# Reading the interface between a helical minibinder and a TusA family protein

The starting design is a 78-residue minibinder that lays three helices against a sulfurtransferase TusA family protein from Asticcacaulis.

Target sequence: MNEPEHFIDARGHRCPVPTLKLRKYLESLSAEAQVTLWADDPMVQIDVPHFCIKNNYILESSYKTDEFWVFVVTCAPRIKPYLMGVTSV

Starting binder: DDEDDELEEIREFLFEFFKDLIEILEKIIKKMMKSDDSKENKDFIKILKKKYKDYKKMYKEFKENDPVRVKKFLKELN

This is the structural model for those sequences.
Amino acid sequence: MNEPEHFIDARGHRCPVPTLKLRKYLESLSAEAQVTLWADDPMVQIDVPHFCIKNNYILESSYKTDEFWVFVVTCAPRIKPYLMGVTSV
Amino acid sequence: DDEDDELEEIREFLFEFFKDLIEILEKIIKKMMKSDDSKENKDFIKILKKKYKDYKKMYKEFKENDPVRVKKFLKELN
């Protein structure tokens, strides 16, 4: 059972606010990371996937629970692996 | 100052974002109205049409640099 390291609870906010929170969070990251977003405005089904495509973020999964939507987004690598000293994680 | 610069970056993002979403919503709404009469779909179409009108208004409002308007808008959404 893995807890997400990067998590945004945007339930109760209307679009485009959940996408703005996701944007700000992703822009603050300096390394490859995976971010989980919770949101309940039904418009996020359109807003979030478009944002990911436009900004070259990887939308790993999107699904609806009974109560809200969940998005898992990966920030693509910005630095070549050789320069980062890539090792096993 | 630095806050105004951050608000301007948000404005630019929203302007482009609304521009894209207006086009996407037009296509989705037109397609759904043509193909599906279910009550759930009719309710969802109503939500999309409202957001489409809101995004068209916001697109026009965010055309120019106006940090005060951006800050006010973000507060009104929350």

The binder's first helix runs a largely hydrophobic face from target Leu20 and Pro16 toward His50 and Ile46. The second meets target Asp41, Met43 and Asp47, and the third rests on target Pro16 and Val17. All structures and effects on binding described here are computed, not measured. Each variant is built on and compared with the reference, the best design so far.

## Lys51→Leu + Asn78→Gln

Binder Lys51 forms a salt bridge with target Asp41 and lies against Met43, while binder Asn78 hydrogen-bonds to target His13. The modelled interface deteriorates sharply. Leucine keeps the methionine contact, but both polar links disappear, and either loss could be responsible.

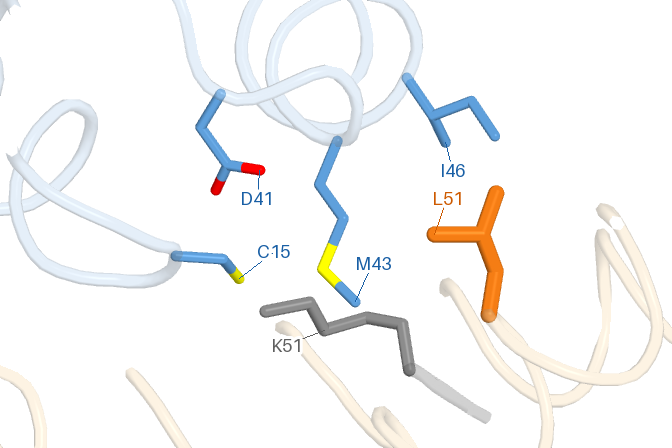
Lys51→Leu near target Asp41 and Met43, with the old side chain gray, the new one orange and target residues blue. Here and below, any dashes link polar atoms that lie close in one sampled model; only those that persist from model to model count as bonds in the text.

## Phe13→Tyr + Phe44→His

Binder Phe13 sits among target Thr19, Leu20, Arg23 and Phe51; binder Phe44 grazes target Pro42. This pair comes out behind in the prediction. Tyrosine gains a hydrogen bond to target Thr19, and histidine makes no lasting contact. Both sites may prefer less polar rings.

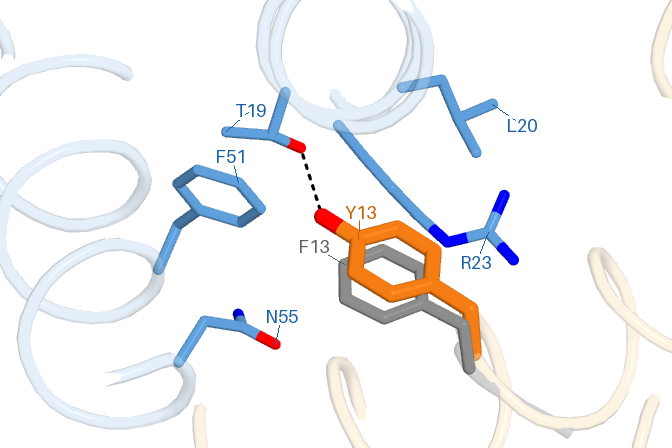
Phe13→Tyr among target Thr19, Leu20, Arg23 and Phe51.

## Glu9→Gln + Leu21→Phe

On the first helix, Glu9 brushes target Arg23, and Leu21 meets target Ile46 and His50. The variant falls far behind in the prediction. It cannot be placed reliably, perhaps because phenylalanine is too bulky at position 21.

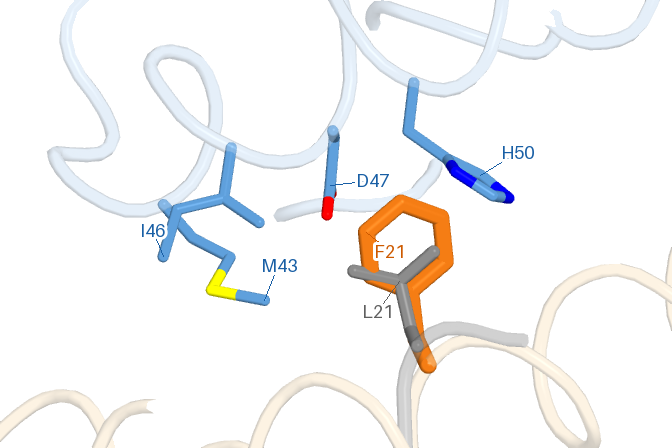
Leu21→Phe beside target Met43, Ile46, Asp47 and His50.

## Leu14→Glu + Asp20→Ser

Binder Leu14 covers target Pro16 and Leu20, while binder Asp20 hydrogen-bonds to target His50 and pairs with Lys54. The modelled interface deteriorates severely, leaving no dependable pose. Putting a charge on a nonpolar patch and removing a salt bridge could both contribute.

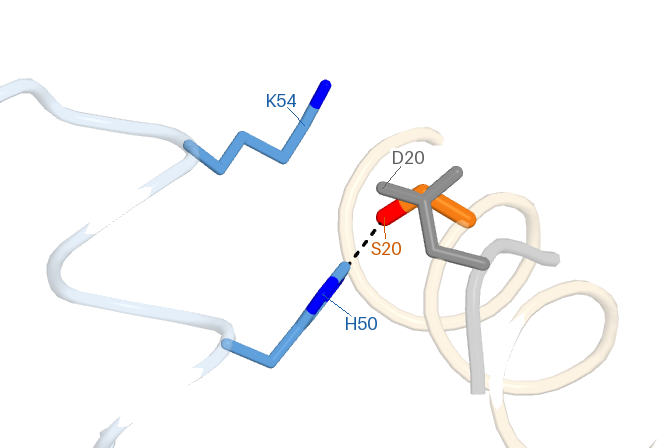
Asp20→Ser beside target His50 and Lys54.

## Leu21→Val + Leu48→Asn + Lys51→Arg

Both binder leucines touch target Ile46, and the lysine pairs with target Asp41. The prediction puts this variant behind. Valine still reaches target Ile46, but asparagine hardly does, and arginine lies on target Pro42 and Met43 without the salt bridge. Retaining the charge apparently does not ensure the geometry.

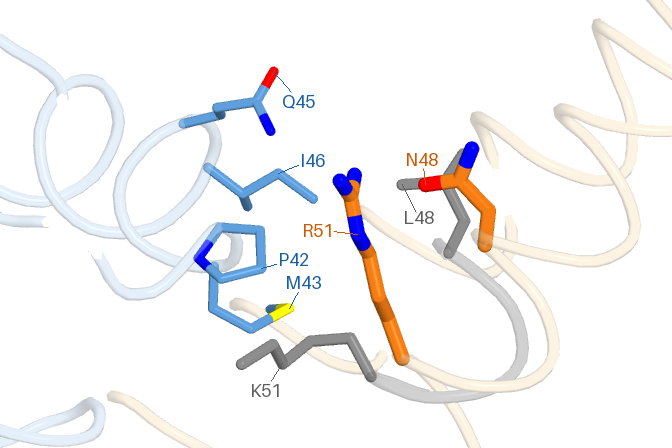
Lys51→Arg and Leu48→Asn near target Pro42, Met43 and Ile46, with the old binder overlaid on the new pose.

## Leu25→Glu + Ile28→Asn

Further along the first helix, Leu25 contacts target Met43 and Ile28 contacts target Ile46. Replacing them leaves the design far behind in the prediction. No reliable placement emerges, plausibly because polar side chains make poor partners for this greasy surface.

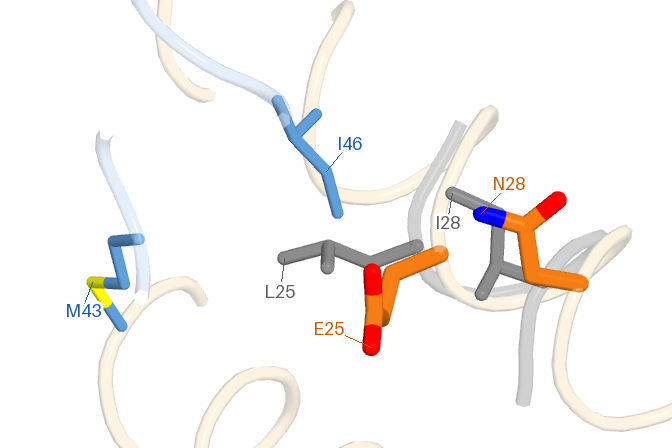
Leu25→Glu and Ile28→Asn opposite target Met43 and Ile46.

## Phe17→Leu + Phe18→Met + Tyr55→Arg

Binder Phe17 spans target Pro16, Thr19, Asp47 and His50. Its neighbour Phe18 touches target Pro16, and binder Tyr55 hydrogen-bonds to target Asp47. The modelled interface deteriorates. Methionine keeps the proline contact and arginine forms a salt bridge with the aspartate, but leucine reaches only target Thr19. Lost aromatic coverage may outweigh the new charge pair.

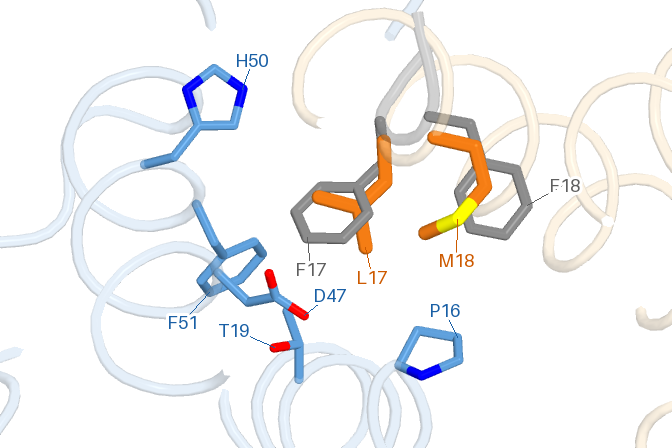
Phe17→Leu and Phe18→Met near target Pro16, Thr19, Asp47 and His50.

## Leu21→Val + Phe44→Trp

Binder Leu21 lies against target Ile46 and His50, whereas Phe44, on the second helix, only skims target Pro42 and Gln45. The modelled interface improves, and both substitutions enter the reference. Tryptophan settles on target Pro42, valine makes only light contacts, and binder Tyr55 now reaches target Cys15. The larger ring may supply the gain, though the two effects cannot be separated.

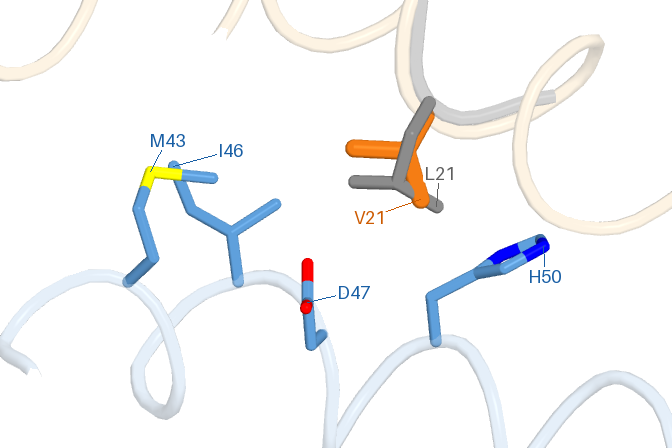
Leu21→Val beside target Met43, Ile46, Asp47 and His50.

## Asp1→Ser + Met32→Leu

Neither the binder's terminal Asp1 nor its first-helix Met32 makes lasting contact with the target. The variant comes out ahead in the prediction and becomes the reference. The new residues do not engage the target either, so contacts leave this gain unexplained.

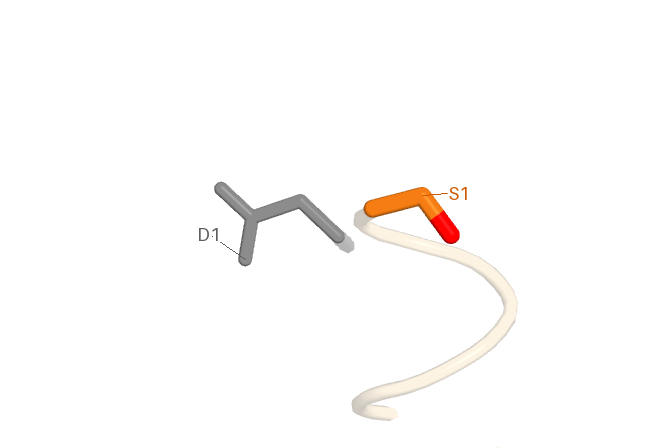
Asp1→Ser, with no target residue near enough to draw.

## Leu14→Tyr + Ile24→Ser + Tyr55→Ile

Binder Leu14 touches target Pro16 and Leu20, and binder Ile24 touches target His50. Binder Tyr55 rests on target Cys15 and Pro16 while hydrogen-bonding to Asp47. The modelled interface deteriorates greatly, with no trustworthy pose. Disturbing three contact sites at once probably removes too much complementarity.

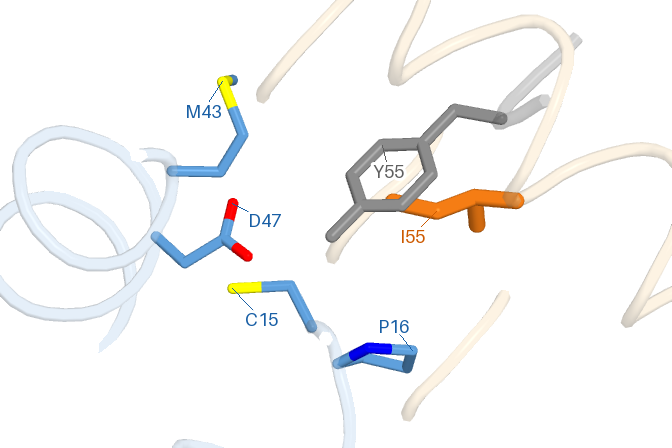
Tyr55→Ile near target Cys15, Pro16, Met43 and Asp47.

## Asp20→Ser + Tyr55→Phe + Asn78→Ser

These binder residues hydrogen-bond to target His50, Asp47 and His13, respectively. The variant lands far behind in the prediction. All three bonds vanish, and the salt bridge to target Lys54 becomes a serine hydrogen bond. Phenylalanine still touches target Cys15, suggesting that packing cannot make up for the polar links.

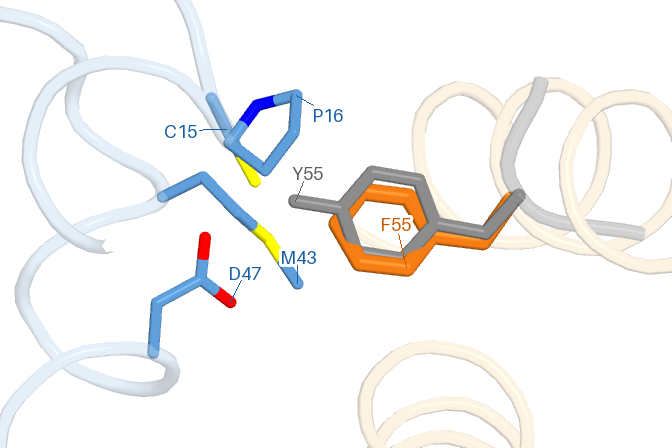
Tyr55→Phe near target Cys15, Pro16, Met43 and Asp47.

## Ile10→Asp + Tyr55→Trp

Binder Ile10 grazes target Leu20 and Arg23, while binder Tyr55 offers its hydroxyl to target Asp47. The modelled interface deteriorates markedly. Aspartate gains salt bridges to target Arg23 and Lys24, but tryptophan packs without the hydrogen bond, and binder Leu14 and Phe73 lose hydrophobic contacts. The new charge pairs seem poor compensation.

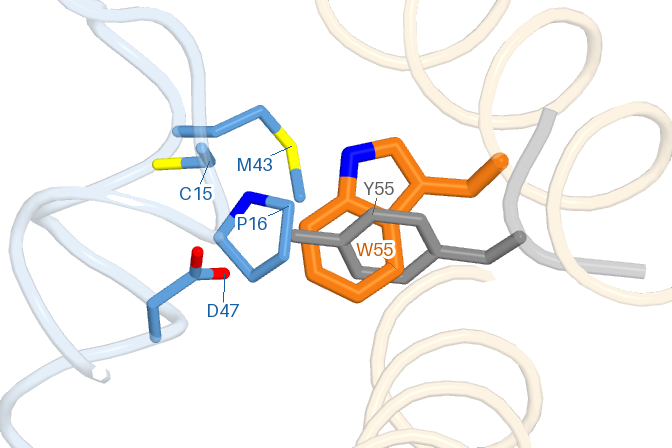
Tyr55→Trp near target Cys15, Pro16, Met43 and Asp47.

## Phe18→Tyr + Leu25→Ala + Tyr55→Ile

The original binder residues engage target Pro16, Met43 and Asp47, respectively. The prediction places this combination far behind. The new Tyr18 takes over the hydrogen bond to target Asp47, but alanine loses target Met43 and isoleucine misses target Cys15 and Pro16. Relocating the bond apparently cannot offset the lost packing.

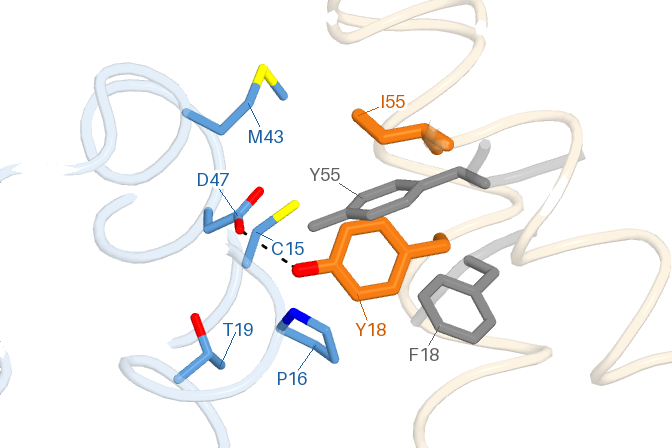
Tyr55→Ile and Phe18→Tyr around target Cys15, Pro16, Met43 and Asp47.

## Ile10→Ala + Phe17→Ala

Binder Ile10 lightly touches target Leu20 and Arg23; binder Phe17 lies across target Thr19, Asp47 and His50. The modelled interface deteriorates steeply, and the binder finds no convincing placement. Losing the central ring is the likelier cause, although it is not tested alone.

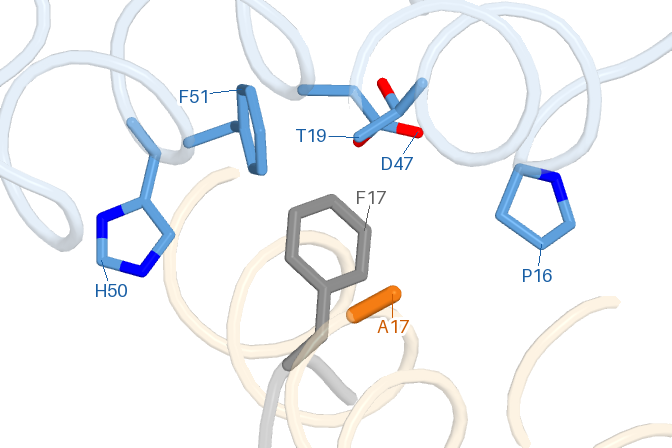
Phe17→Ala near target Thr19, Asp47 and His50, with the variant overlaid on the earlier design's pose.

## Trp44→Ser + Lys51→Tyr

Binder Trp44 covers target Pro42, and binder Lys51 links target Asp41 with the backbone of Cys15. This variant comes out behind in the prediction. Serine loses contact, while tyrosine hydrogen-bonds to the aspartate in place of the salt bridge. Reduced packing and lost charge may both matter.

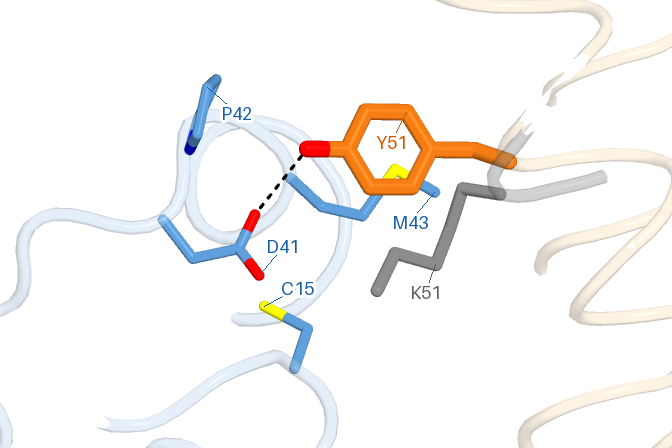
Lys51→Tyr near target Cys15, Asp41, Pro42 and Met43.

## Phe13→Ile + Phe73→Leu

Binder Phe13 nestles among target Thr19, Leu20, Arg23 and Phe51, and third-helix Phe73 touches target Pro16. A large deterioration of the modelled interface follows. Isoleucine retains only target Arg23 and leucine has no stable partner, suggesting that the smaller side chains lack the rings' reach.

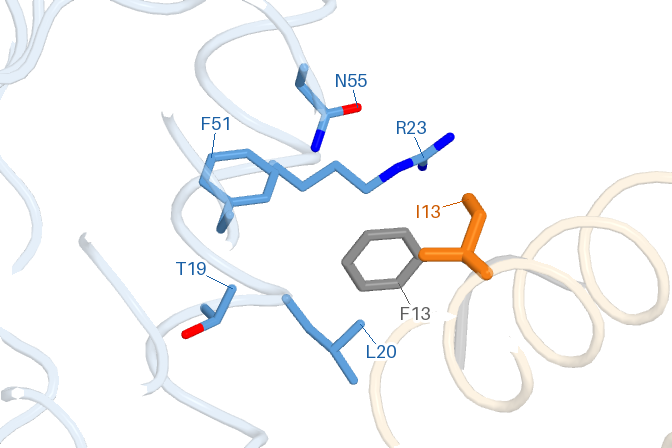
Phe13→Ile among target Thr19, Leu20, Arg23 and Phe51.

## Ile10→Leu + Phe62→Leu + Leu74→Tyr

Binder Ile10 and Leu74 only brush target Leu20, and binder Phe62 has no lasting target contact. The modelled interface improves, and all three substitutions join the reference. Of the new residues, only Leu10 engages the target, at Leu20. Binder Phe73 spreads onto target Val17 and Leu20, and binder Glu76 hydrogen-bonds to target His13, although binder Leu14 and Leu77 give up some packing. An adjustment of the third helix may contribute.

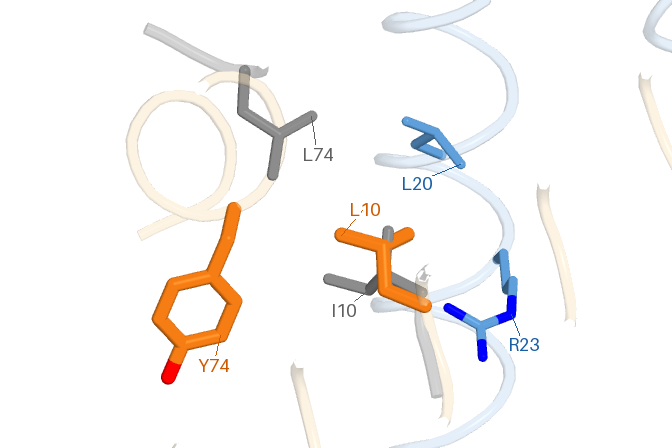
Ile10→Leu and Leu74→Tyr with target Leu20 and Arg23.

## Phe18→Glu + Phe73→Ala

Both binder rings lie against target Pro16, with Phe73 also covering target Val17 and Leu20. The variant comes out far behind in the prediction. The replacements make only glancing contacts, and binder Tyr55 loses packing against target Pro16 and Asp47. The proline patch probably needs its hydrophobic cover.

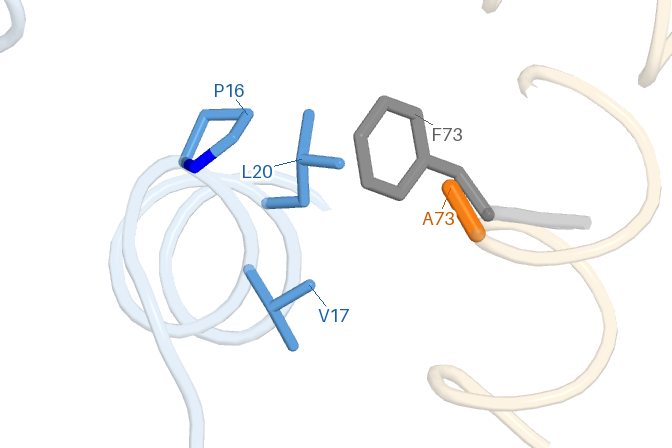
Phe73→Ala opposite target Pro16, Val17 and Leu20.

## The final design and what this target favors

The best design carries Asp1→Ser + Ile10→Leu + Leu21→Val + Met32→Leu + Phe44→Trp + Phe62→Leu + Leu74→Tyr. It comes out far ahead of the start in the prediction, with a confidently modelled interface.

Final binder: SDEDDELEELREFLFEFFKDVIEILEKIIKKLMKSDDSKENKDWIKILKKKYKDYKKMYKELKENDPVRVKKFYKELN

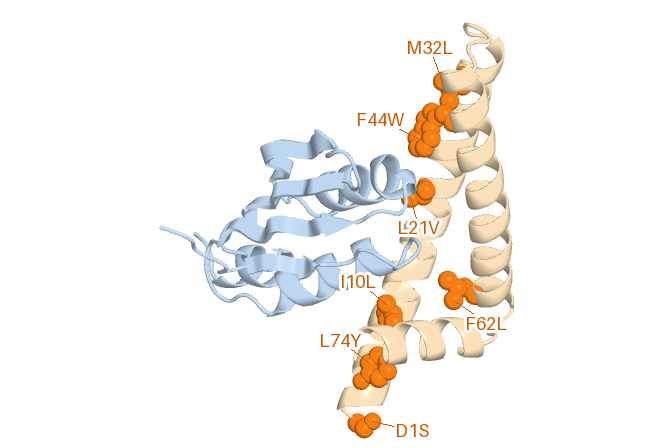
The final complex, with the target pale blue, the binder pale orange and side chains that differ from the start as orange spheres.

Because substitutions always come in groups, preferences at single positions remain inferences. The predictions favor aromatic rings at binder positions 13, 17, 18 and 73, covering the target surface around Pro16, Thr19, Leu20 and Phe51, with leucines at binder positions 10 and 14 alongside. Toward target Pro42, Met43, Ile46 and His50, they favor aliphatic side chains at binder positions 21, 24, 25 and 28, and tryptophan at 44.

The favored polar anchors are binder Asp20 against target His50 and Lys54, binder Lys51 against target Asp41, and binder Tyr55, which combines packing with a hydrogen bond to target Asp47. Every variant replacing one of these falls behind, even when the replacement is chemically similar. The predictions also argue against shrinking the interface rings, putting bulk at position 21, placing charges on hydrophobic patches, and trading central packing for peripheral salt bridges.